The target was a glutaredoxin-related protein from unclassified Caudoviricetes.

Target sequence: MFKIYGRNGCSSCVQAKALLESKGIPLEYLSIGKDYDLQKFMSFNPSHKTFPLITRVVEGVEKYVGGLTELKEILK

Starting nanobody, numbered sequentially along the chain: EVQLQESGGGLVQAGGSLRLSCAASGRSISDSIVGWFRQAPGKEREFVAEISGSGDRTYYADSVKGRFTISRDNAKNTVYLQMNSLKPEDTAVYYCAAVSYDENGYLYWGQGTQVTVSS

The two are predicted to dock like this:
Amino acid sequence: MFKIYGRNGCSSCVQAKALLESKGIPLEYLSIGKDYDLQKFMSFNPSHKTFPLITRVVEGVEKYVGGLTELKEILK
Amino acid sequence: EVQLQESGGGLVQAGGSLRLSCAASGRSISDSIVGWFRQAPGKEREFVAEISGSGDRTYYADSVKGRFTISRDNAKNTVYLQMNSLKPEDTAVYYCAAVSYDENGYLYWGQGTQVTVSS
């Protein structure tokens, strides 16, 4: 399962969601300010400065993936 | 595009106070989530404080709770960090960051302001 940490008005966030949905992959979409905060966003990788931020949950363990580009690489 | 400029840093004795400002230009940050982060030499950048777009929710790192207060003045397009009871371990470059709701999808950062707390 993937988690997408996005924001309102983010086209790359919509693209990431659509990509996972098109492959039938389970996802959770989260909006900053509603579902999580900036502290949470920065806790995964302090160098990650763009939306979306994507993680993968395996057996209850959440691991940092990257942004849309990194998601595309994983799903080749 | 948003440009962020921190100010108000400097040298202060332990137990003292400073007020940092994060002034935005280019675009309003009145609806933006804004956070303060800091980076000491040789360490990773760490969370300090965060304020919601409306200003009604604030969050603090445990190490600064009760000593630091984040606030905003949307008329001045500025976010503040009031730092009281300063300790030598608060020594760092302090950065503000703002979530912009433009199409670029960036988390915007300022250049930083140095805070040095002497014992």
């Amino acid at each position: 399962m993937f988690k997408i940490y996005g924001r309102n008005g983010c086209s790359s966030c919509v693209q990431a969601k659509a990509l996972l949905e098109s492959k039938g992959i389970p996802l959770e979409y989260l909006s900053i300010g509603k579902d999580y905060d900036l502290q949470k966003f920065m806790s995964f990788n302090p160098s990650h400065k763009t939306f979306p931020l994507i993680t993968r949950v395996v057996e209850g363990v959440e691991k940092y993936v990257g942004g849309l580009t990194e998601l595309k690489e994983i799903l080749k | 595009e948003v440009q962020l400029q921190e100010s108000g840093g400097g040298l202060v004795q332990a137990g003292g106070s400073l007020r940092l400002s994060c002034a935005a230009s280019g675009r309003s940050i009145s609806d933006s989530i804004v956070g303060w982060f800091r980076q000491a030499p040789g360490k990773e950048r760490e969370f300090v404080a965060e304020i919601s777009g409306s200003g009604d929710r604030t969050y603090y790192a445990d190490s600064v709770k009760g000593r630091f207060t984040i606030s905003r003045d949307n008329a001045k397009n500025t976010v503040y960090l009031q730092m009281n009871s300063l300790k030598p371990e608060d020594t760092a470059v302090y950065y503000c960051a703002a979530v912009s709701y433009d199409e670029n999808g960036y988390l915007y950062w300022g250049q930083g302001t140095q805070v040095t707390v002497s014992s």

Every structure and every statement about binding below came from prediction rather than measurement.

The first variant carried Y59I in the binder's CDR2, where Tyr59 only grazed target Asp37. In the model, the edit appeared to leave the nanobody better at binding the target. Ile59 packed against Asp37, although binder Ile33 lost its contact with target Leu38. The compact, branched side chain may have fitted this spot better than an aromatic ring. This variant became the parent sequence, the best design so far and the basis for further edits and comparisons.

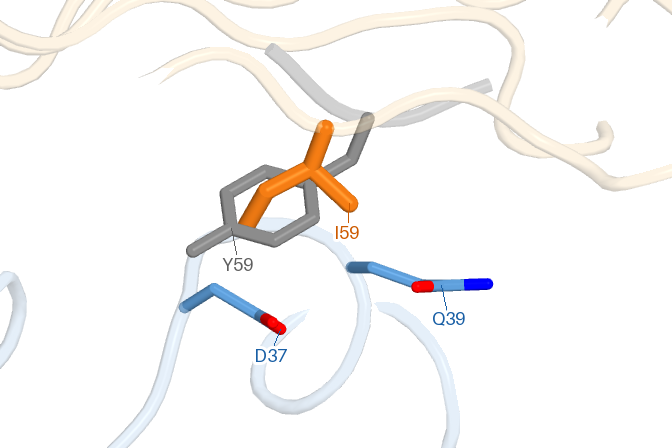
Y59I beside target Asp37 and Gln39, with the old side chain in gray, the new one in orange and target residues in blue. Each close-up shows one of several predicted models, with close polar atoms joined by dashes; some don't hold up in repeat predictions, and the text doesn't count them.

E50R in CDR2 was combined with Y101S in CDR3. Binder Glu50 had packed against target Asp37 and Leu38 and hydrogen-bonded to the backbone of Leu38 and Gln39, while Tyr101 had rested on target Arg7. The variant was predicted to be strongly affinity-lowering and was not kept. No reliable complex emerged. Arginine might have been expected to complement Asp37, but losing the glutamate's hydrogen bonds or the tyrosine's packing may have outweighed any attraction.

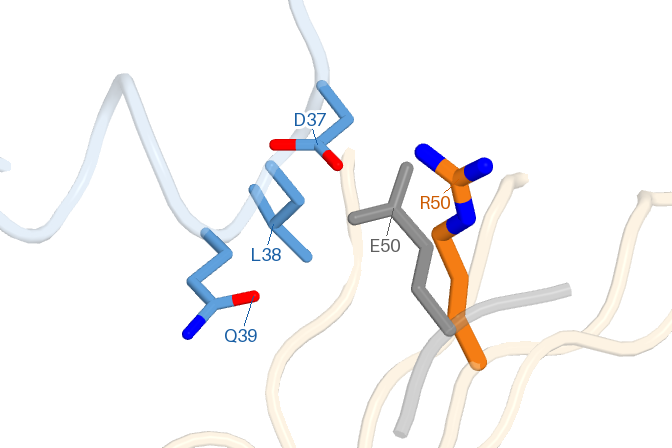
E50R with target Asp37, Leu38 and Gln39.

E50L alone replaced the same glutamate, removing both a negative charge near target Asp37 and a hydrogen-bond partner for the target backbone. It hurt predicted binding severely, and the parent sequence stood. The binder could not be placed with confidence, suggesting that in this background the hydrogen bonds were worth more than relief from charge repulsion.

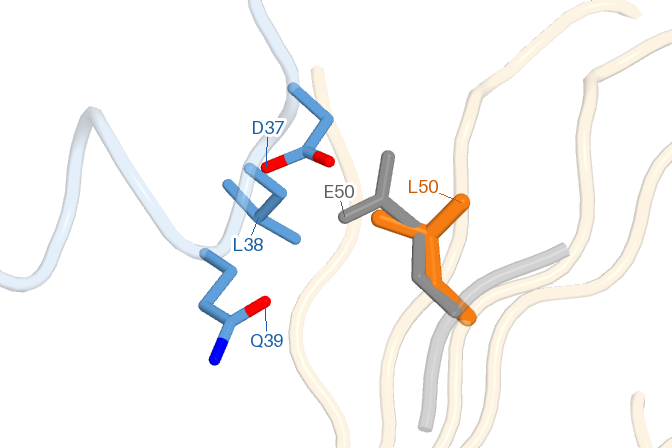
E50L with target Asp37, Leu38 and Gln39.

E50D kept the charge but shortened the side chain that reached target Asp37, Leu38 and Gln39. In the model, it appeared to leave the nanobody worse at binding, and it was set aside. Asp50 retained the hydrogen bond to the Leu38 backbone but lost the one to Gln39 and the glutamate's packing, although binder Ile33 regained contact with Leu38. Aspartate probably paid the price of lying near Asp37 without reaching far enough to earn the full benefit.

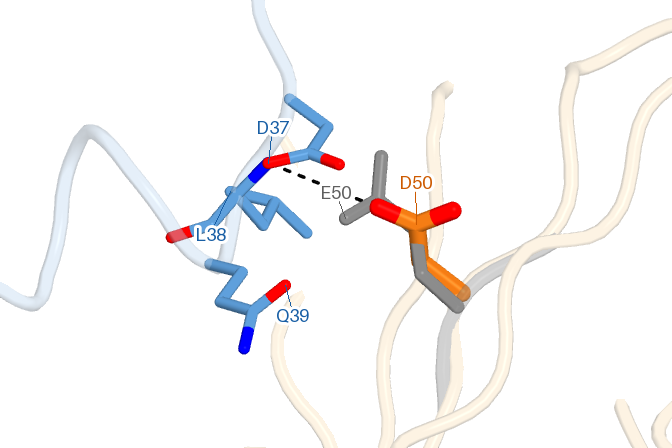
E50D with target Asp37, Leu38 and Gln39.

Y101R and L107Q were made together in CDR3. Tyr101 had contacted target Arg7, while Leu107 had packed against target Leu38, Phe41 and Lys49 and shared a backbone hydrogen bond with Lys49. The pair was computed to be strongly affinity-lowering and was discarded. There was no dependable pose to inspect, but a polar glutamine plausibly suited the hydrophobic surface of Leu38 and Phe41 poorly.

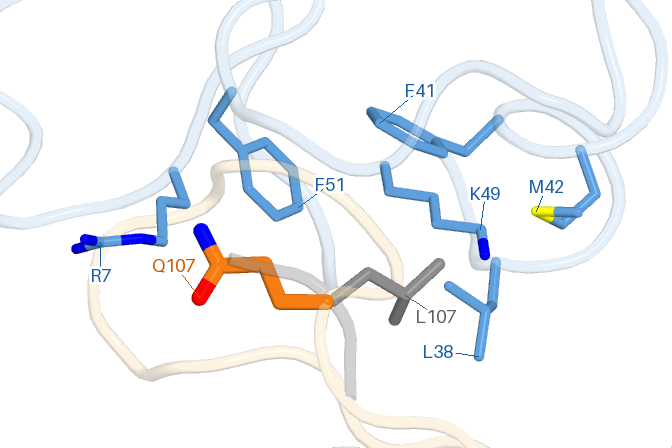
L107Q, laid onto the parent's pose, near target Leu38, Phe41, Met42, Lys49 and Phe51.

Y101R was then paired with Y106Q, replacing the CDR3 tyrosines that lay against target Arg7 and Thr50, respectively. The edits left predicted binding about the same, and the parent sequence was retained. Arg101 made only marginal contact with Arg7, as did Gln106 with target Lys49 and Thr50. Neither ring seemed essential here, which pointed to L107Q as the likelier cause of the preceding loss.

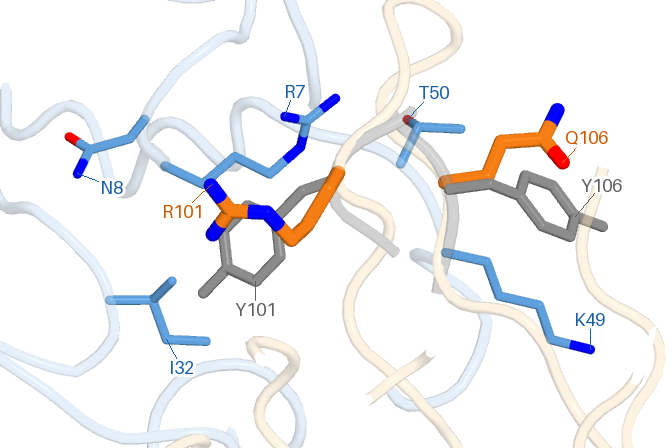
Y106Q and Y101R with target Arg7, Asn8, Ile32, Lys49 and Thr50.

E50L was next combined with G105E in CDR3. Glu50 had hydrogen-bonded to the backbone of target Leu38 and Gln39, whereas Gly105 had made only a backbone hydrogen bond with target Phe51. In the model, the pair appeared to leave the nanobody far better at binding, and it became the parent sequence.

Glu105 kept the Phe51 bond, packed against target Cys10 and Ser12, and hydrogen-bonded to both the backbone and side chains of target Ser11 and Ser12. These serines begin a helix, where exposed amide groups typically welcome a carboxylate. Leu50 lay against target Asp37, which gained a salt bridge with binder Arg57, and the backbone of binder Asn104 bonded to target Arg7. Meanwhile, target Lys49 lost its packing with Leu107 and lay near the like charge of binder Arg45. Since E50L alone had been so damaging, the gain was most reasonably attributed to G105E.

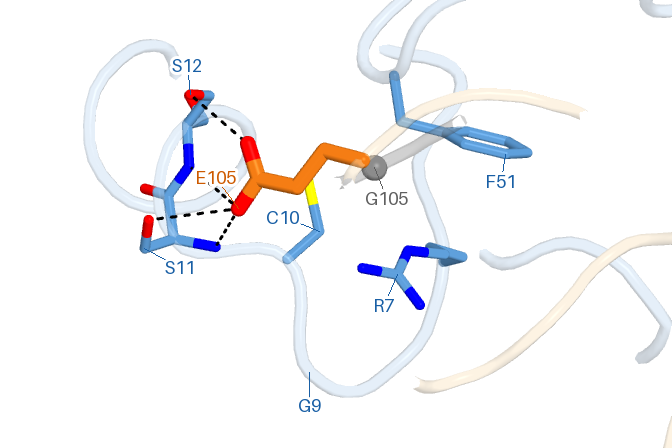
G105E with target Arg7, Gly9, Cys10, Ser11, Ser12 and Phe51.

L50D and Y101K altered the leucine on target Asp37 and the tyrosine now resting on target Arg7 and Asn8. The variant was predicted to be strongly affinity-lowering and was dropped. Asp50 put a negative charge beside Asp37, binder Arg57 exchanged its salt bridge for a hydrogen bond to the backbone of target Gly33, and Lys101 scarcely reached Arg7. Uncompensated repulsion and lost aromatic packing could both have contributed.

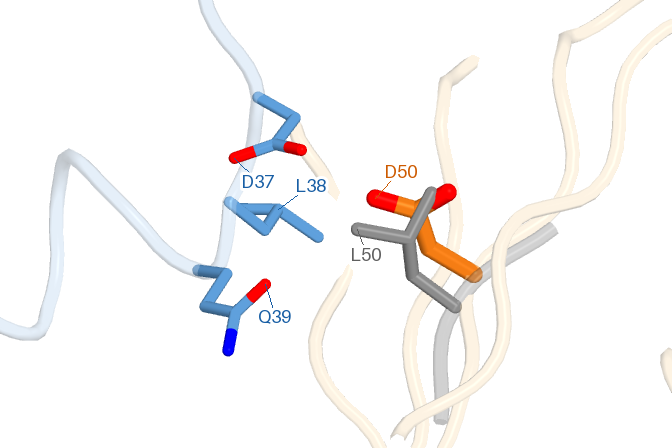
L50D with target Asp37, Leu38 and Gln39.

N104D and E105D changed adjacent CDR3 residues, the first bonded through its backbone to target Arg7 and the second engaging target Cys10, Ser11, Ser12 and Phe51. Together they greatly hurt modelled binding, so neither was kept. Asp104 preserved the backbone bond. Asp105 gained a salt bridge with Arg7 and packing on Phe51, and still bonded to the Ser12 side chain, but no longer reached the serines' backbone. The shorter acid probably could not cap the helix, although a cost from N104D remained possible.

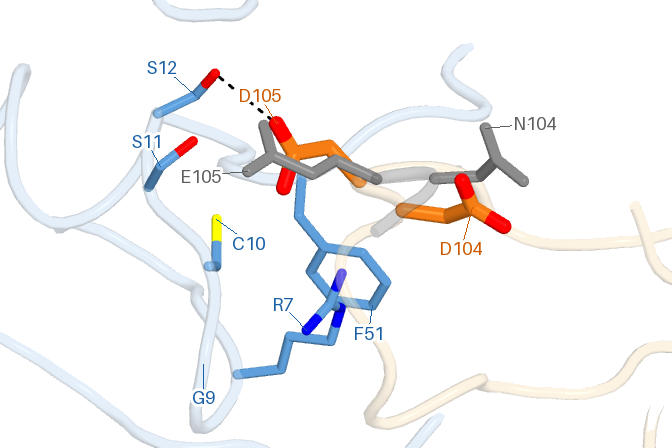
E105D and N104D with target Arg7, Cys10, Ser11, Ser12 and Phe51.

S100W and Y101W placed two tryptophans in CDR3, where the Ser100 backbone had bonded to target Arg7 and Tyr101 had contacted Arg7 and Asn8. In the model, they appeared to leave the nanobody much worse at binding, and the parent sequence stood. No trustworthy arrangement was found. Two bulky neighbours may have crowded the target or reshaped the binder's loop.

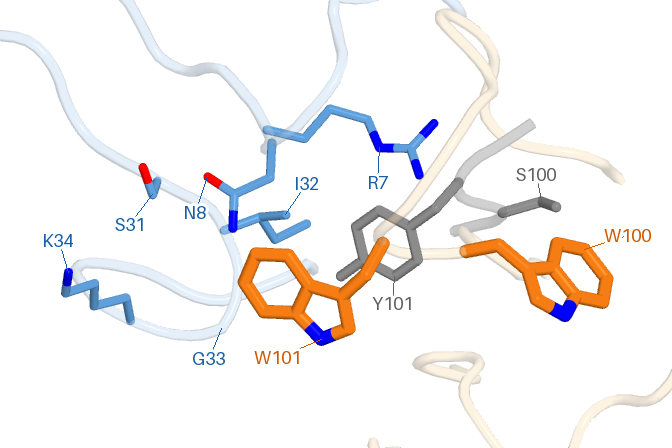
Y101W and S100W with target Arg7, Asn8, Ser31, Ile32, Gly33 and Lys34.

A97T enlarged a residue at the base of CDR3 that had just brushed target Leu38. The edit was computed to be affinity-lowering and was not carried forward. Thr97 packed against Leu38, and binder Val99 gained contact with target Arg7, so the contacts did not explain the decline.

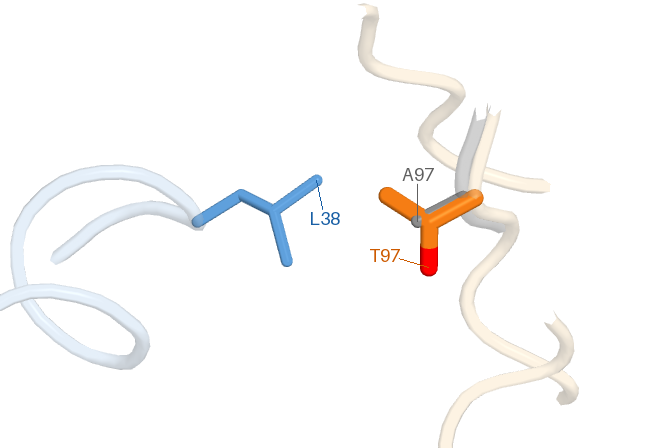
A97T beside target Leu38.

G35P in CDR1 accompanied I59V in CDR2. Gly35 had lightly touched target Leu38, and Ile59 by now only skimmed target Asp37 and Gln39. The pair sharply hurt predicted binding and was rejected. The binding geometry was uncertain. Proline may have strained a backbone suited to glycine, but its effect could not be separated from that of trimming Ile59.

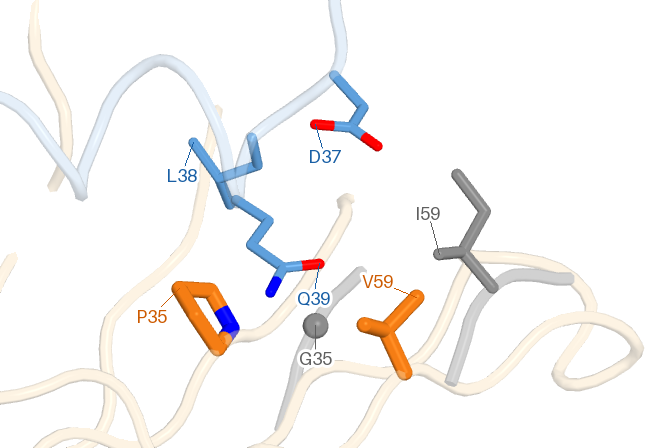
G35P and I59V with target Asp37, Leu38 and Gln39.

E105N put a shorter, neutral amide in place of the glutamate bonded to target Ser11 and Ser12. In the model, it appeared to leave the nanobody far worse at binding, and Glu105 was retained. Asn105 hydrogen-bonded to target Arg7 and Ser12 and kept contact with Cys10 and Phe51, but lost the bonds to the helix backbone. Binder Leu107 also shifted its packing from target Phe51 to Lys49, as it had in the Asp105 variant. Both results suggested that this site needed the reach of glutamate, probably along with its charge.

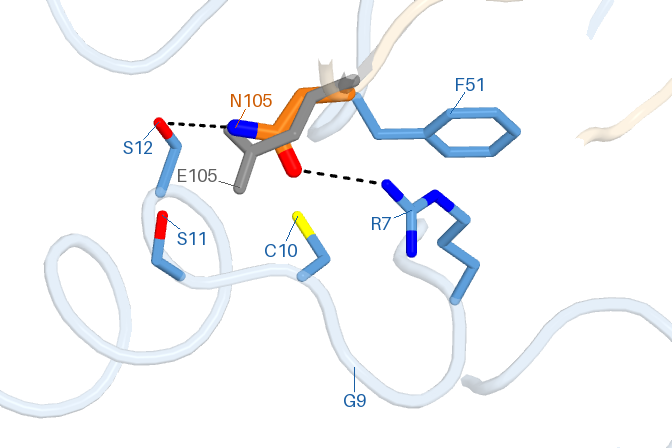
E105N with target Arg7, Cys10, Ser11, Ser12 and Phe51.

A97S and L107S introduced serines into CDR3, where Ala97 had grazed target Leu38 and Leu107 had nestled against target Leu38, Phe41 and Phe51. The variant was predicted to be strongly affinity-lowering and was abandoned. It yielded no reliable complex. A small polar residue at position 107 probably left the hydrophobic patch uncovered, though A97S may have added to the loss.

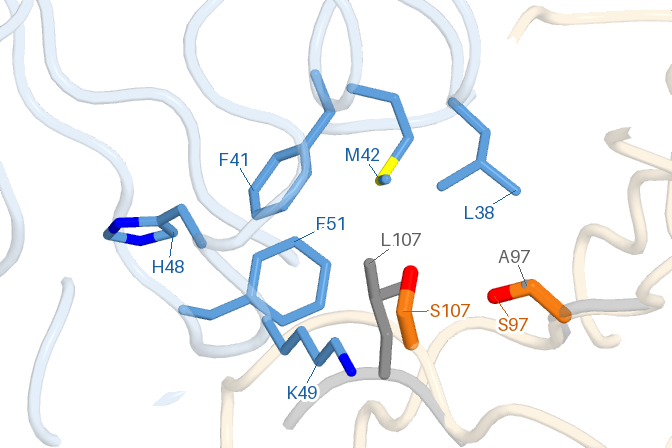
L107S and A97S, laid onto the parent's pose, near target Leu38, Phe41, Lys49 and Phe51.

I59T and Y101E changed the isoleucine at the fringe of target Asp37 and Gln39 and the tyrosine against target Arg7 and Asn8. They hurt computed binding severely, and the parent sequence was unchanged. Without a credible pose, the cause remained unclear. Offering an acid to Arg7 was evidently not enough in this combination.

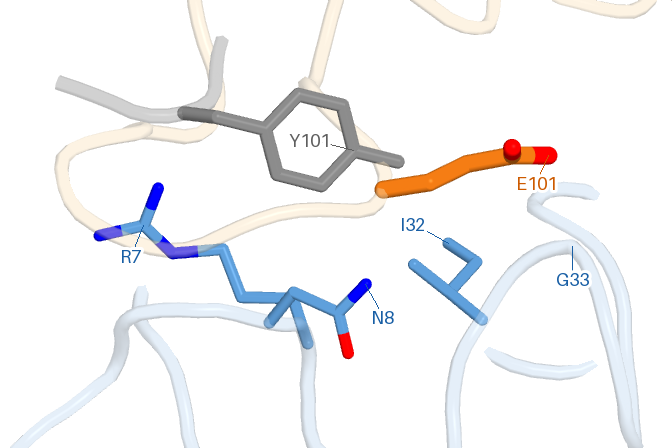
Y101E, laid onto the parent's pose, near target Arg7, Asn8, Ile32 and Gly33.

N104V and L107G replaced the asparagine whose backbone bonded to target Arg7 and the leucine covering target Leu38, Phe41 and Phe51. In the model, they appeared to leave the nanobody much worse at binding, and neither was adopted. The binder's placement was unresolved. Glycine would have removed the hydrophobic packing and loosened CDR3, in keeping with the other losses of Leu107, although N104V was not tested separately.

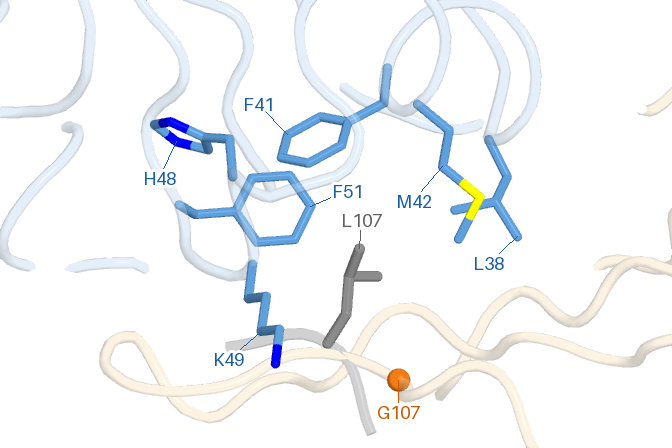
L107G with target Leu38, Phe41, Met42, His48, Lys49 and Phe51.

L50E restored the original CDR2 glutamate, alongside S100M in CDR3. Leu50 had packed against target Asp37, and Ser100 had bonded through its backbone to target Arg7. The variant was predicted to be affinity-enhancing, and both edits were kept. Glu50 recovered its packing on target Leu38 and its hydrogen bonds to the Leu38 and Gln39 backbone, while Met100 preserved the Arg7 bond. Arg7 also gained packing from binder Val99 and a salt bridge with binder Asp102. Binder Ile33 returned to Leu38, and target Lys49 lost both its contact with binder Trp109 and its proximity to Arg45. Having Glu50 and Glu105 engaged at once plausibly helped, but Met100 may have shared the credit.

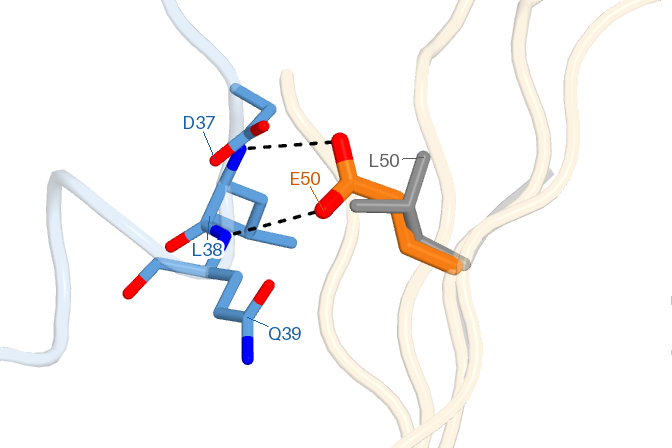
L50E with target Asp37, Leu38 and Gln39.

This variant was the best overall. It differed from the starting nanobody by Y59I, S100M and G105E, had a confidently modelled interface, and was predicted to bind far better.

Final sequence: EVQLQESGGGLVQAGGSLRLSCAASGRSISDSIVGWFRQAPGKEREFVAEISGSGDRTIYADSVKGRFTISRDNAKNTVYLQMNSLKPEDTAVYYCAAVMYDENEYLYWGQGTQVTVSS

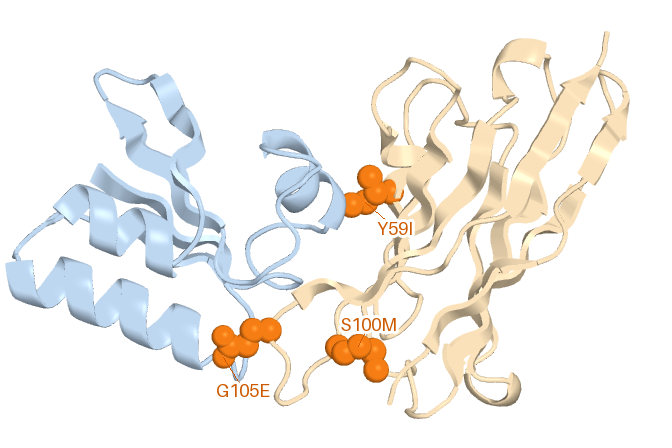
The final complex, with the target in pale blue, the binder in pale orange and side chains that differ from the start as orange spheres.

The predictions favored a binder with two glutamates reaching the target backbone. Glu105 gave the clearest gain, at the helix beginning with target Ser11 and Ser12. Glu50 engaged target Leu38 and Gln39 despite the nearby Asp37, and leucine was tolerated in its place only alongside Glu105. Hydrophobic packing accompanied these anchors, with binder Leu107 on target Leu38, Phe41 and Phe51, supported nearby by binder Ile33, Phe37, Val99 and Trp109. Isoleucine was preferred to tyrosine at binder position 59. Target Arg7 was held by the CDR3 backbone at positions 100, 102 and 104 and by the Asp102 side chain, with methionine accommodated at 100.

The predictions disfavored shortening either glutamate and placing threonine at 97. On the less certain evidence of paired edits, they also disfavored polar residues or glycine at 107, proline at 35, and adjacent tryptophans at 100 and 101. Side chains long enough to meet the target's backbone amides appeared to matter more than simply pairing opposite charges.